Biochemist: A leucine on a target helix sits amid this site, with the binder's helices gathered around it. The target is a PIN domain nuclease from Caulobacter: MRLLLDTHAFVWSATRVNMLPSAVIAALNDLENEIFVSAVSAYEIEYKRDRDVLLRSLPAELDPMVTLQGMAWLPITQEHAAAAARLPQYHRHPWDRILVAQAILDGMQLVTTVSWPPTTFRSSGRPTRL

The starting design is a 77-residue minibinder: SLDERRLELLKDALEILDKSPDDETWFRIIKNATKRNVALKEDLNEIVQAAEAKKDYSKKAVRELIEEKISKLEASL

Structure prediction before any mutation:
């Protein structure tokens, strides 16, 4: 599977792995899965780093941290941004909308740290989630 | 080449270590890399095993292990 980590899933994988659901840990350990981290997560981390003790524990350089772990960066394209703007109003936060749009357009499953209903879409325009 | 890629990745690991404020976080990153970094899997497993055997996860101890591997690889290129 092609997995897109949300920012919390990415950060906790390197800091507080016990906060991850067991299904997420199993997915991260499965070598058949390709693991992606959005450029949105780089923005969120750098914007909040100085105000968050957990984010301050991360290396100053995120790019080599991602690639060293055998993960890949996913850039934000114009098509991602446009699709994010067209999503139904349930996703009020801009970063969530971009992640959802990326997962839909790139055929990825969005991995989130929140408790979540089954991985099938609950409504039109939502990606499959873990 | 594969060895040139290994050297690049080992230097990246050293840079992360140098810029990481937290020993536990950087060591978690190295352990995560042993699972998914095909090019460095064996190198990083040896480093993790050596650190765990000594119970020494300090930046100094692991930096020395990484530097040793870099030196051997450069000599072979």
């Amino acid at each position: 599977m092609r997995l897109l980590l949300d920012t919390h899933a990415f950060v906790w994988s390197a800091t507080r792995v016990n906060m991850l659901p067991s299904a997420v840990i199993a997915a991260l350990n499965d070598l058949e899965n390709e693991i992606f981290v959005s450029a949105v997560s780089a923005y969120e981390i750098e914007y909040k780093r100085d105000r968050d003790v957990l984010l301050r524990s991360l290396p100053a350089e995120l790019d080599p941290m991602v690639t060293l772990q055998g993960m890949a960066w996913l850039p934000i394209t114009q098509e991602h941004a446009a699709a994010a703007a067209r999503l139904p109003q349930y996703h009020r936060h801009p970063w969530d909308r971009i992640l959802v749009a990326q997962a839909i357009l790139d055929g990825m499953q969005l991995v989130t740290t929140v408790s979540w209903p089954p991985t099938t879409f609950r409504s039109s325009g939502r990606p499959t989630r873990l | 080449s594969l060895d040139e890629r290994r050297l690049e990745l080992l230097k990246d690991a050293l840079e992360i270590l140098d810029k990481s404020p937290d020993d536990e976080t950087w060591f978690r990153i190295i352990k995560n890399a042993t699972k998914r970094n095909v090019a460095l899997k064996e190198d990083l497993n040896e480093i993790v095993q050596a650190a765990e055997a000594k119970k020494d996860y300090s930046k100094k101890a692991v930096r020395e292990l990484i530097e040793e591997k870099i030196s051997k690889l450069e000599a072979s290129l």

Structural biologist: Every structure and outcome here is computed, not measured. Each round is compared with the best design so far, the reference. Swapped residues are always the binder's, and the partners they touch are the target's.

Biochemist: Thr25 hydrogen-bonds to target Ser57, Arg28 lies against Ala14 and Val17, and Asn37 bonds to Leu68's backbone. With Thr25 to Met, Arg28 to Thr and Asn37 to Arg, would binding get stronger?

Structural biologist: No, it is predicted to weaken greatly. No reliable placement emerges, so the contacts can't say which swap is responsible.

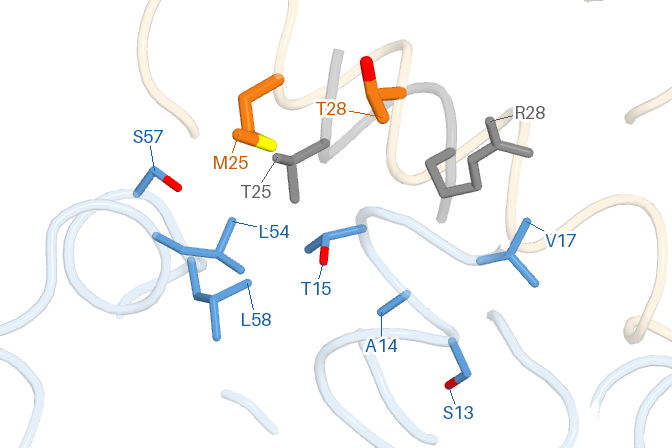
Thr25 to Met and Arg28 to Thr near target Ala14 and Ser57, with old side chains gray, new ones orange and target residues blue. Only one of the repeated predictions is pictured each time, with dashes for its possible hydrogen bonds; the description keeps to bonds found in a majority of the models.

Biochemist: Lys19 salt-bridges to target Glu61, Pro21 touches Ser57, and Ile29 meets Pro59, Met65 and Gln69. Would Lys19 to Leu, Pro21 to Val and Ile29 to Pro make the binder better?

Structural biologist: Probably not; it looks worse. The binder shifts, with Leu19 on Leu58 and Pro59, Val21 by Thr15 and Arg16, and Pro29 keeping only Gln69. Proline may also strain the second helix.

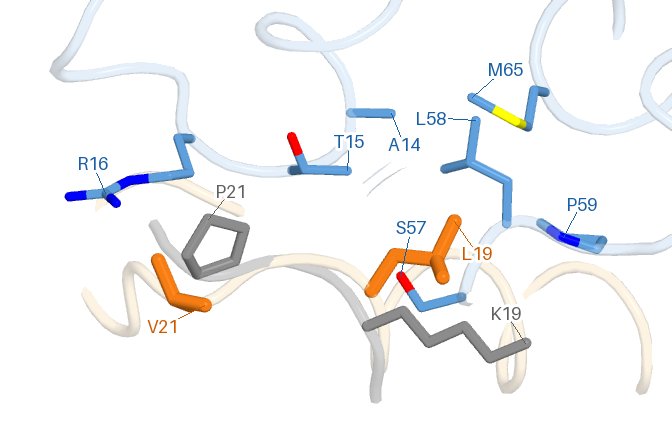
Lys19 to Leu and Pro21 to Val near target Thr15 and Pro59, with the old binder overlaid on the new pose.

Biochemist: In the first helix, Asp12 and Glu15 lack steady partners, while Lys19 holds target Ala60 and Glu61. Do Asp12 to Ala, Glu15 to Lys and Lys19 to Asn cost us any binding?

Structural biologist: No, predicted binding improves, and this becomes the reference. Ala12 and Lys15 both settle against Pro64, while Asn19 loses the salt bridge but keeps the backbone bond to Ala60. Shedding acidic groups may help the helix lie on this nonpolar patch, though no swap earns the credit alone.

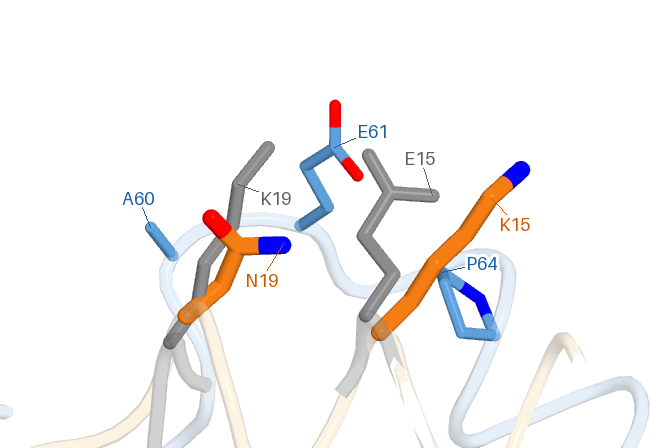
Lys19 to Asn and Glu15 to Lys beside target Ala60, Glu61 and Pro64.

Biochemist: Asp23 grazes target Ser57, Thr25 touches Thr15 and Ser57, and Asn37 bonds to Leu68. With Asp23 to Gln, Thr25 to Tyr and Asn37 to Met, would binding strengthen?

Structural biologist: No, it is expected to fall sharply. The binder docks differently, with Gln23 free, Tyr25 on Asn29, and Met37 on Pro64, Thr67 and Leu68. Losing the loop's hydrogen bond may contribute.

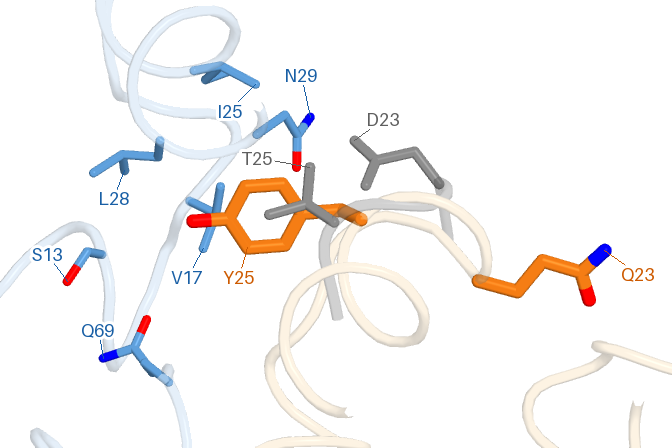
Thr25 to Tyr and Asp23 to Gln near target Leu28 and Asn29, with the old binder overlaid on the new pose.

Biochemist: Leu9 rests on target Thr67 and Leu68, while Asn32 and Asn37 bond to the backbones of Ala14 and Leu68. Would Leu9 to Met, Asn32 to Leu and Asn37 to Phe be an improvement?

Structural biologist: Probably not; it looks far worse. Met9 only skims the surface, Leu32 meets Thr15 and Val17, and Phe37 meets Gln69. Nonpolar contact apparently fails to replace the amides' hydrogen bonds.

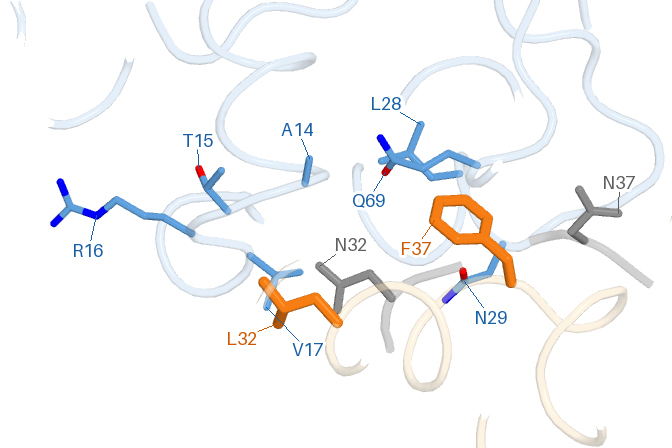
Asn32 to Leu and Asn37 to Phe near target Thr15, Val17 and Gln69.

Biochemist: Ala12 touches target Pro64, Arg36 bonds to the backbones of Leu28 and Gln69, and Ala53 has no steady partner. Do Ala12 to Asp, Arg36 to Asn and Ala53 to Lys cost anything?

Structural biologist: Yes, much of the predicted binding is lost, and the placement is uncertain. Plausibly, asparagine lacks the reach needed at 36 and aspartate suits Pro64 poorly.

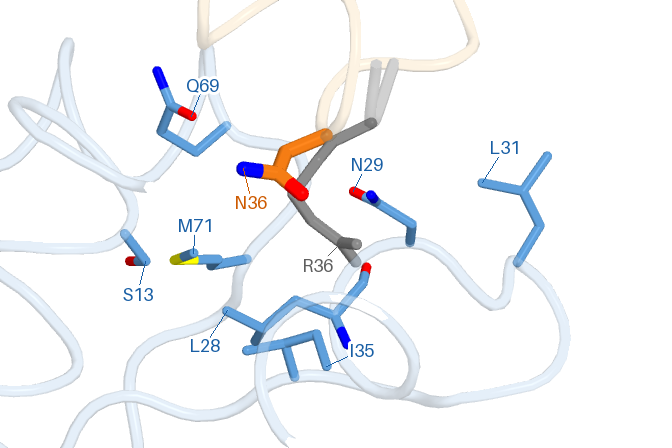
Arg36 to Asn near target Leu28 and Gln69, superimposed on the earlier pose.

Biochemist: Leu9 contacts target Thr67 and Leu68, Thr25 contacts Thr15 and Ser57, and Arg28 bonds to Thr15 near the like-charged Arg16. With Leu9 to Gln, Thr25 to Tyr and Arg28 to Tyr, would binding get stronger?

Structural biologist: No, predicted binding stays about the same, so the reference stands. Gln9 bonds to Leu68's backbone, Tyr25 adds Leu54, and Tyr28 has no steady partner. Gains and losses may cancel.

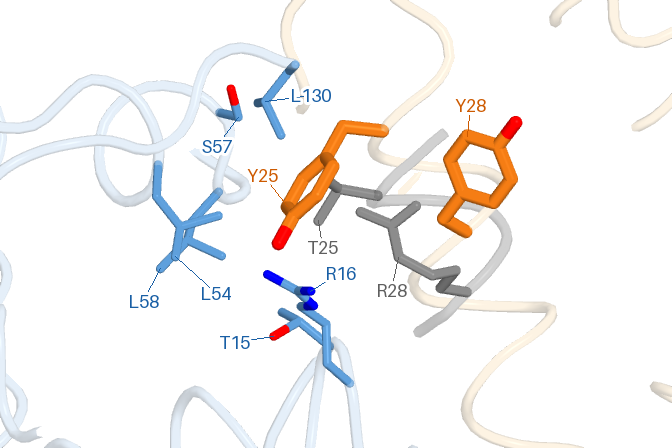
Thr25 to Tyr and Arg28 to Tyr near target Thr15, Leu54 and Ser57.

Biochemist: Ile16 nestles among target Pro59, Pro64, Met65 and Leu68, Asp23 brushes Ser57, and Arg36 reaches Leu28, Ile35 and Gln69. Would Ile16 to Val, Asp23 to Gly and Arg36 to Ala make a better binder?

Structural biologist: Probably not; it looks much worse. Val16 keeps only Pro64 and Met65, Gly23 is free, and Ala36 hardly reaches the target. The smaller side chains probably leave the interface underfilled.

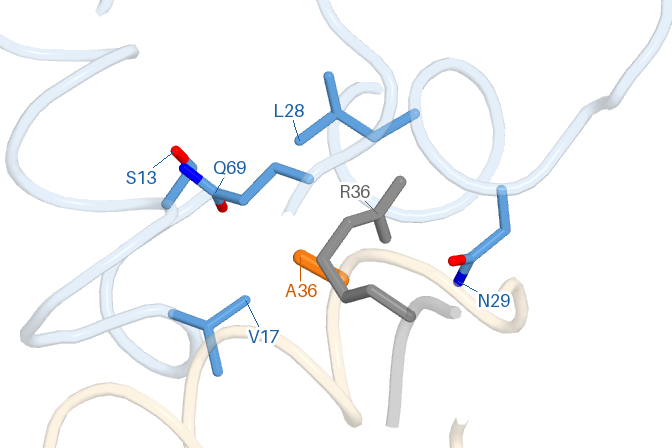
Arg36 to Ala near target Leu28 and Gln69, with the old binder overlaid on the new pose.

Biochemist: Asn32 bonds to the target backbone at Ala14, Arg36 at Leu28 and Gln69, and Asn37 at Leu68. Is there a cost to Asn32 to Glu, Arg36 to Gln and Asn37 to His?

Structural biologist: Yes, a large predicted loss, with no dependable docking. Disturbing those bonds together may leave this stretch unanchored.

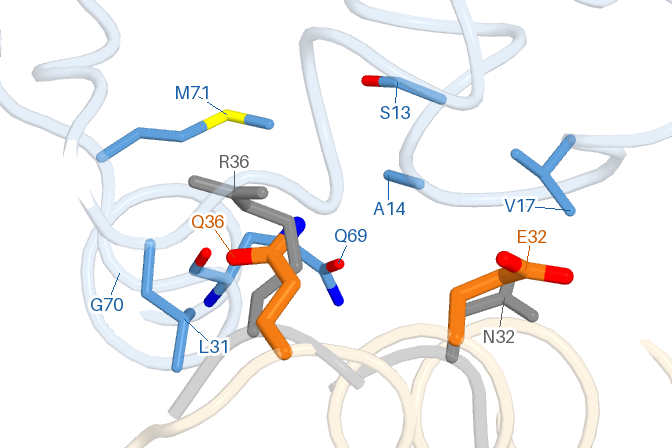
Arg36 to Gln and Asn32 to Glu near target Ala14 and Gln69, superimposed on the earlier pose.

Biochemist: Asn19 bonds to target Ala60, Ile29 lies against Thr15, Pro59 and Met65, and Ala33 against Leu68. With Asn19 to Glu, Ile29 to Thr and Ala33 to Arg, would binding tighten?

Structural biologist: No, modelled binding drops steeply, and the binder finds no clear seat. Polar and charged groups probably suit the patch around Met65 and Leu68 badly.

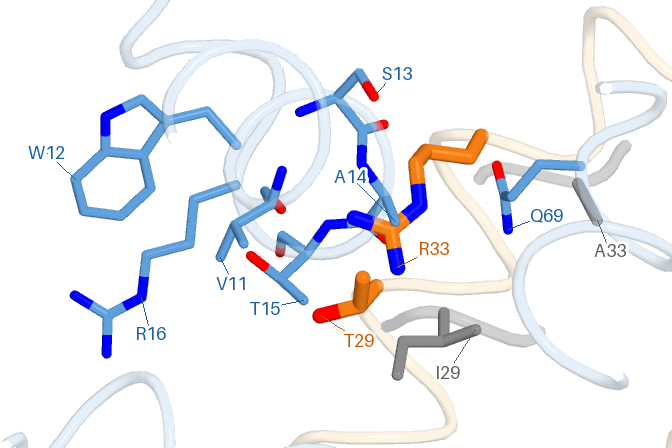
Ile29 to Thr and Ala33 to Arg near target Thr15 and Gln69, superimposed on the earlier pose.

Biochemist: Lys15 touches target Pro64, Thr25 touches Thr15 and Ser57, and Arg36 bonds to Leu28 and Gln69. Would Lys15 to Phe, Thr25 to Asp and Arg36 to Lys help?

Structural biologist: Probably not; it looks far worse. The binder slides, putting Phe15 around Pro59 and Met65, leaving Asp25 unpartnered and Lys36 on Gly70. Binder Ile16 loses most of its packing, perhaps displaced by the new ring.

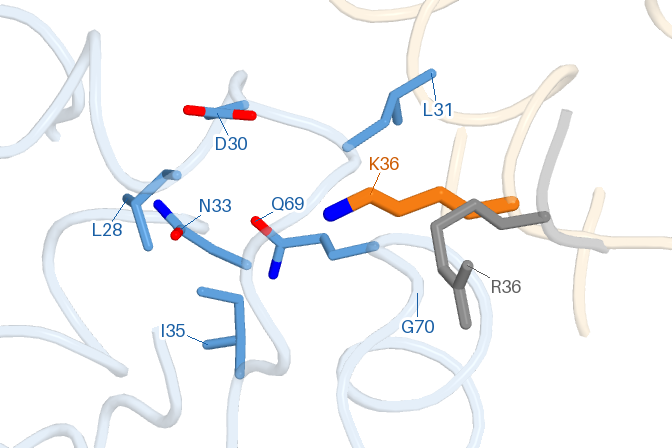
Arg36 to Lys near target Leu28 and Gly70, with the old binder overlaid on the new pose.

Biochemist: Arg5 grazes target Thr67, Ile29 meets Thr15, Pro59 and Met65, and Asn32 bonds to Ala14. Do Arg5 to Thr, Ile29 to Tyr and Asn32 to Ser cost us binding?

Structural biologist: Yes, the computed loss is large, and no trustworthy arrangement appears. Tyrosine may be too bulky at 29, and serine too short at 32.

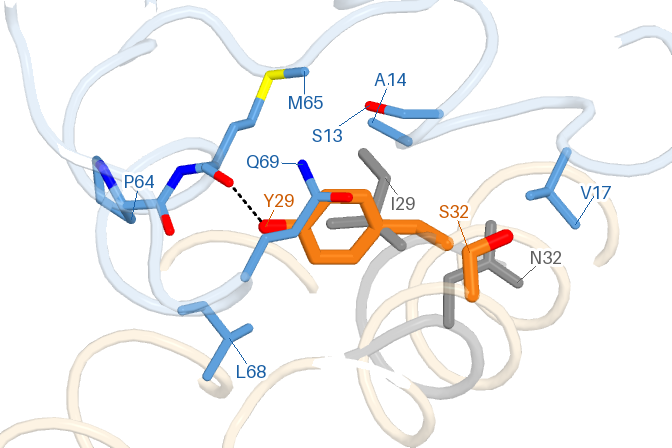
Ile29 to Tyr and Asn32 to Ser near target Ala14, Met65 and Gln69.

Biochemist: Leu9, Ala13 and Ile16 line one helix face, all touching target Leu68. If the binder carried Leu9 to His, Ala13 to Tyr and Ile16 to Phe, would it bind more strongly?

Structural biologist: No, it is predicted to bind far more weakly, with its position unresolved. The rings likely crowd a face that already fits closely.

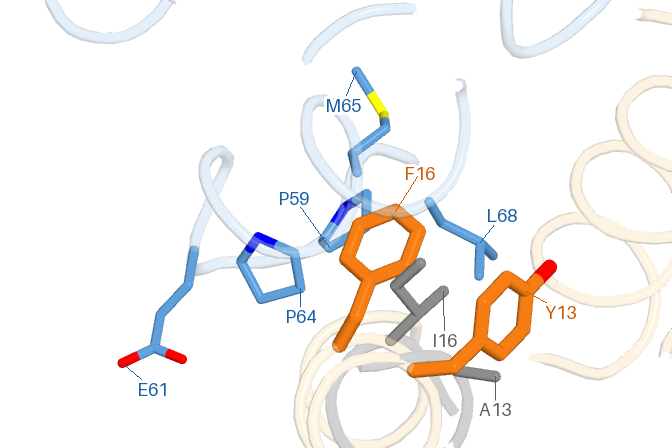
Ile16 to Phe and Ala13 to Tyr near target Pro64 and Leu68, superimposed on the earlier pose.

Biochemist: Lys15 leans on target Pro64, Ile29 on Thr15, Pro59 and Met65, and Ala33 on Leu68. Would Lys15 to Tyr, Ile29 to Ser and Ala33 to Leu improve the binder?

Structural biologist: Probably not; it looks much worse, without a convincing complex. Serine could leave a gap at 29 while leucine overfills 33, but that is inference.

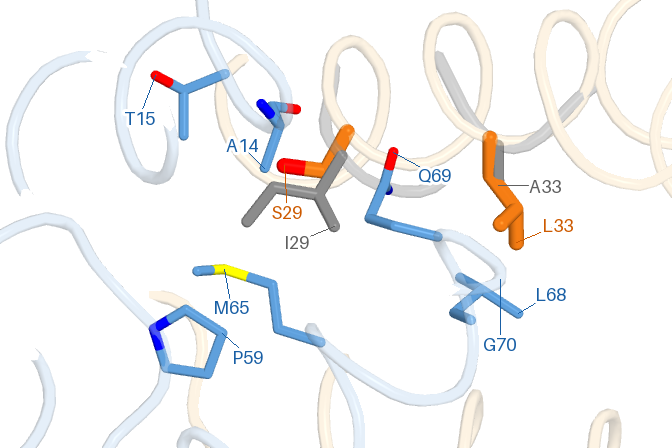
Ile29 to Ser and Ala33 to Leu near target Met65 and Leu68, superimposed on the earlier pose.

Biochemist: Lys15 contacts target Pro64, Ser20 brushes Pro59, and Asn37 bonds to Leu68. Do Lys15 to Arg, Ser20 to Phe and Asn37 to Leu carry a cost?

Structural biologist: Yes, a heavy one in predicted binding. The binder shifts, Arg15 loses contact, Phe20 meets Gln69, and Leu37 meets Pro64 and Leu68. Again, a nonpolar side chain at 37 may release the loop's anchor.

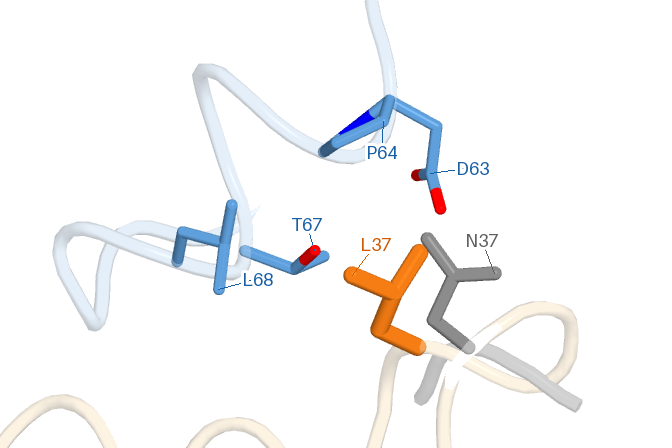
Asn37 to Leu near target Pro64 and Leu68, with the old binder overlaid on the new pose.

Biochemist: Asp23 skims target Ser57, Arg28 bonds to Thr15, and Ile29 sits among Thr15, Pro59 and Met65. With Asp23 to Ile, Arg28 to Ile and Ile29 to Tyr, would binding strengthen?

Structural biologist: No, it is expected to weaken greatly. Ile23 is free, Ile28 touches Thr15, and Tyr29 adds Ala14, but the first helix loses contacts with target Leu68 and Ala60. The ring may wedge that helix away.

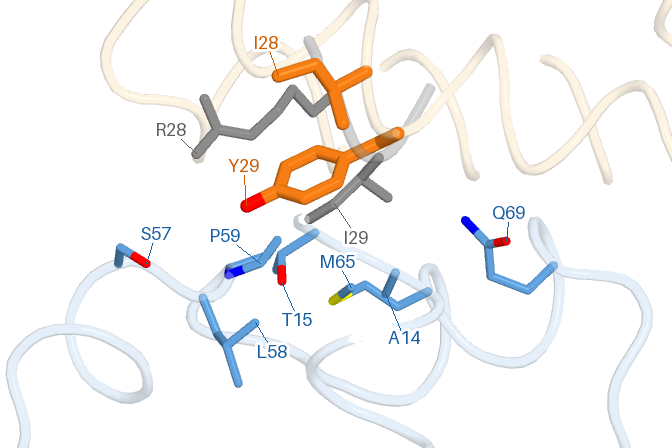
Ile29 to Tyr and Arg28 to Ile near target Thr15, Pro59 and Met65.

Biochemist: In the loop after the second helix, Arg36 bonds to target Leu28 and Gln69, Asn37 bonds to Leu68, and Leu40 grazes it. Would Arg36 to Met, Asn37 to Arg and Leu40 to Glu make the binder better?

Structural biologist: Probably, yes, and this becomes the reference. Met36 lies against Ser13, Val17 and Leu28. Arg37 bonds to the backbones of Leu28, Asp30 and Asn33 and rests on Leu31 and Ile35. Glu40 has no steady partner, and binder Lys41 now bonds to Leu68's backbone. Arg37 seems to inherit the anchoring job, freeing 36 for nonpolar packing. The same arginine appears in the opening round's loss, so its company probably matters.

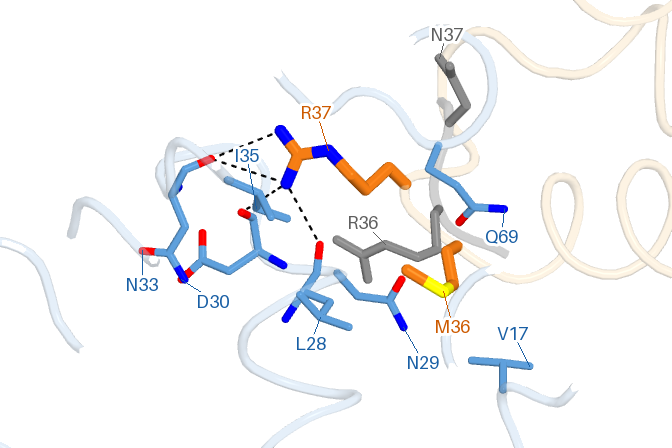
Arg36 to Met and Asn37 to Arg near target Val17, Leu28 and Asp30, with the old binder overlaid on the new pose.

Biochemist: Asn19 bonds to target Ala60, Met36 covers Ser13, Val17 and Leu28, and Leu44, in the third helix, touches Leu68. Do Asn19 to Tyr, Met36 to Glu and Leu44 to Val cost anything?

Structural biologist: Yes, predicted binding falls a long way, leaving no credible placement. Glutamate probably suits methionine's largely nonpolar site poorly, and valine may fall short of Leu68.

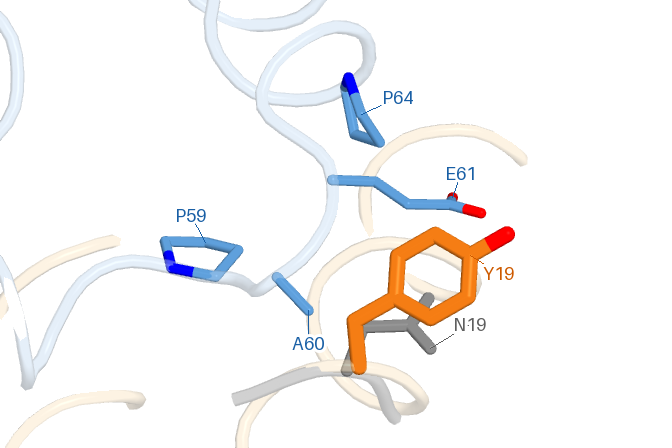
Asn19 to Tyr near target Ala60 and Glu61, superimposed on the earlier pose.

Biochemist: Which design comes out best?

Structural biologist: This one, predicted to be far better than the start, with a confidently modelled interface: SLDERRLELLKAALKILDNSPDDETWFRIIKNATKMRVAEKEDLNEIVQAAEAKKDYSKKAVRELIEEKISKLEASL

It carries Asp12 to Ala, Glu15 to Lys, Lys19 to Asn, Arg36 to Met, Asn37 to Arg and Leu40 to Glu.

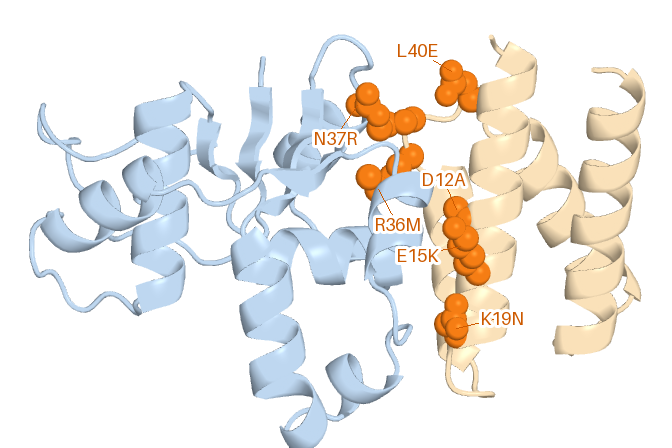
The final complex, target pale blue and binder pale orange, with changed side chains as orange spheres.

Biochemist: So what does this target want from a binder?

Structural biologist: The predictions favor a snug, mostly aliphatic cover for target Pro59, Pro64, Met65 and Leu68. Binder Ile16 and Ile29 form its center, with small alanines at 12 and 33, leucines at 9 and 44, and Lys15 at the edge.

They also favor hydrogen bonds to exposed target backbone, from binder Asn32, Arg37 and Lys41 and the main chain at 19. The loop does best with an arginine reaching toward target Leu28, preferably at 37 beside methionine at 36.

They disfavor rings or shorter side chains at 16 and 29, bulk at 33, nonpolar residues at 37, and removing Arg36 without an arginine next door. Because the swaps come in groups, each single-position preference remains an inference.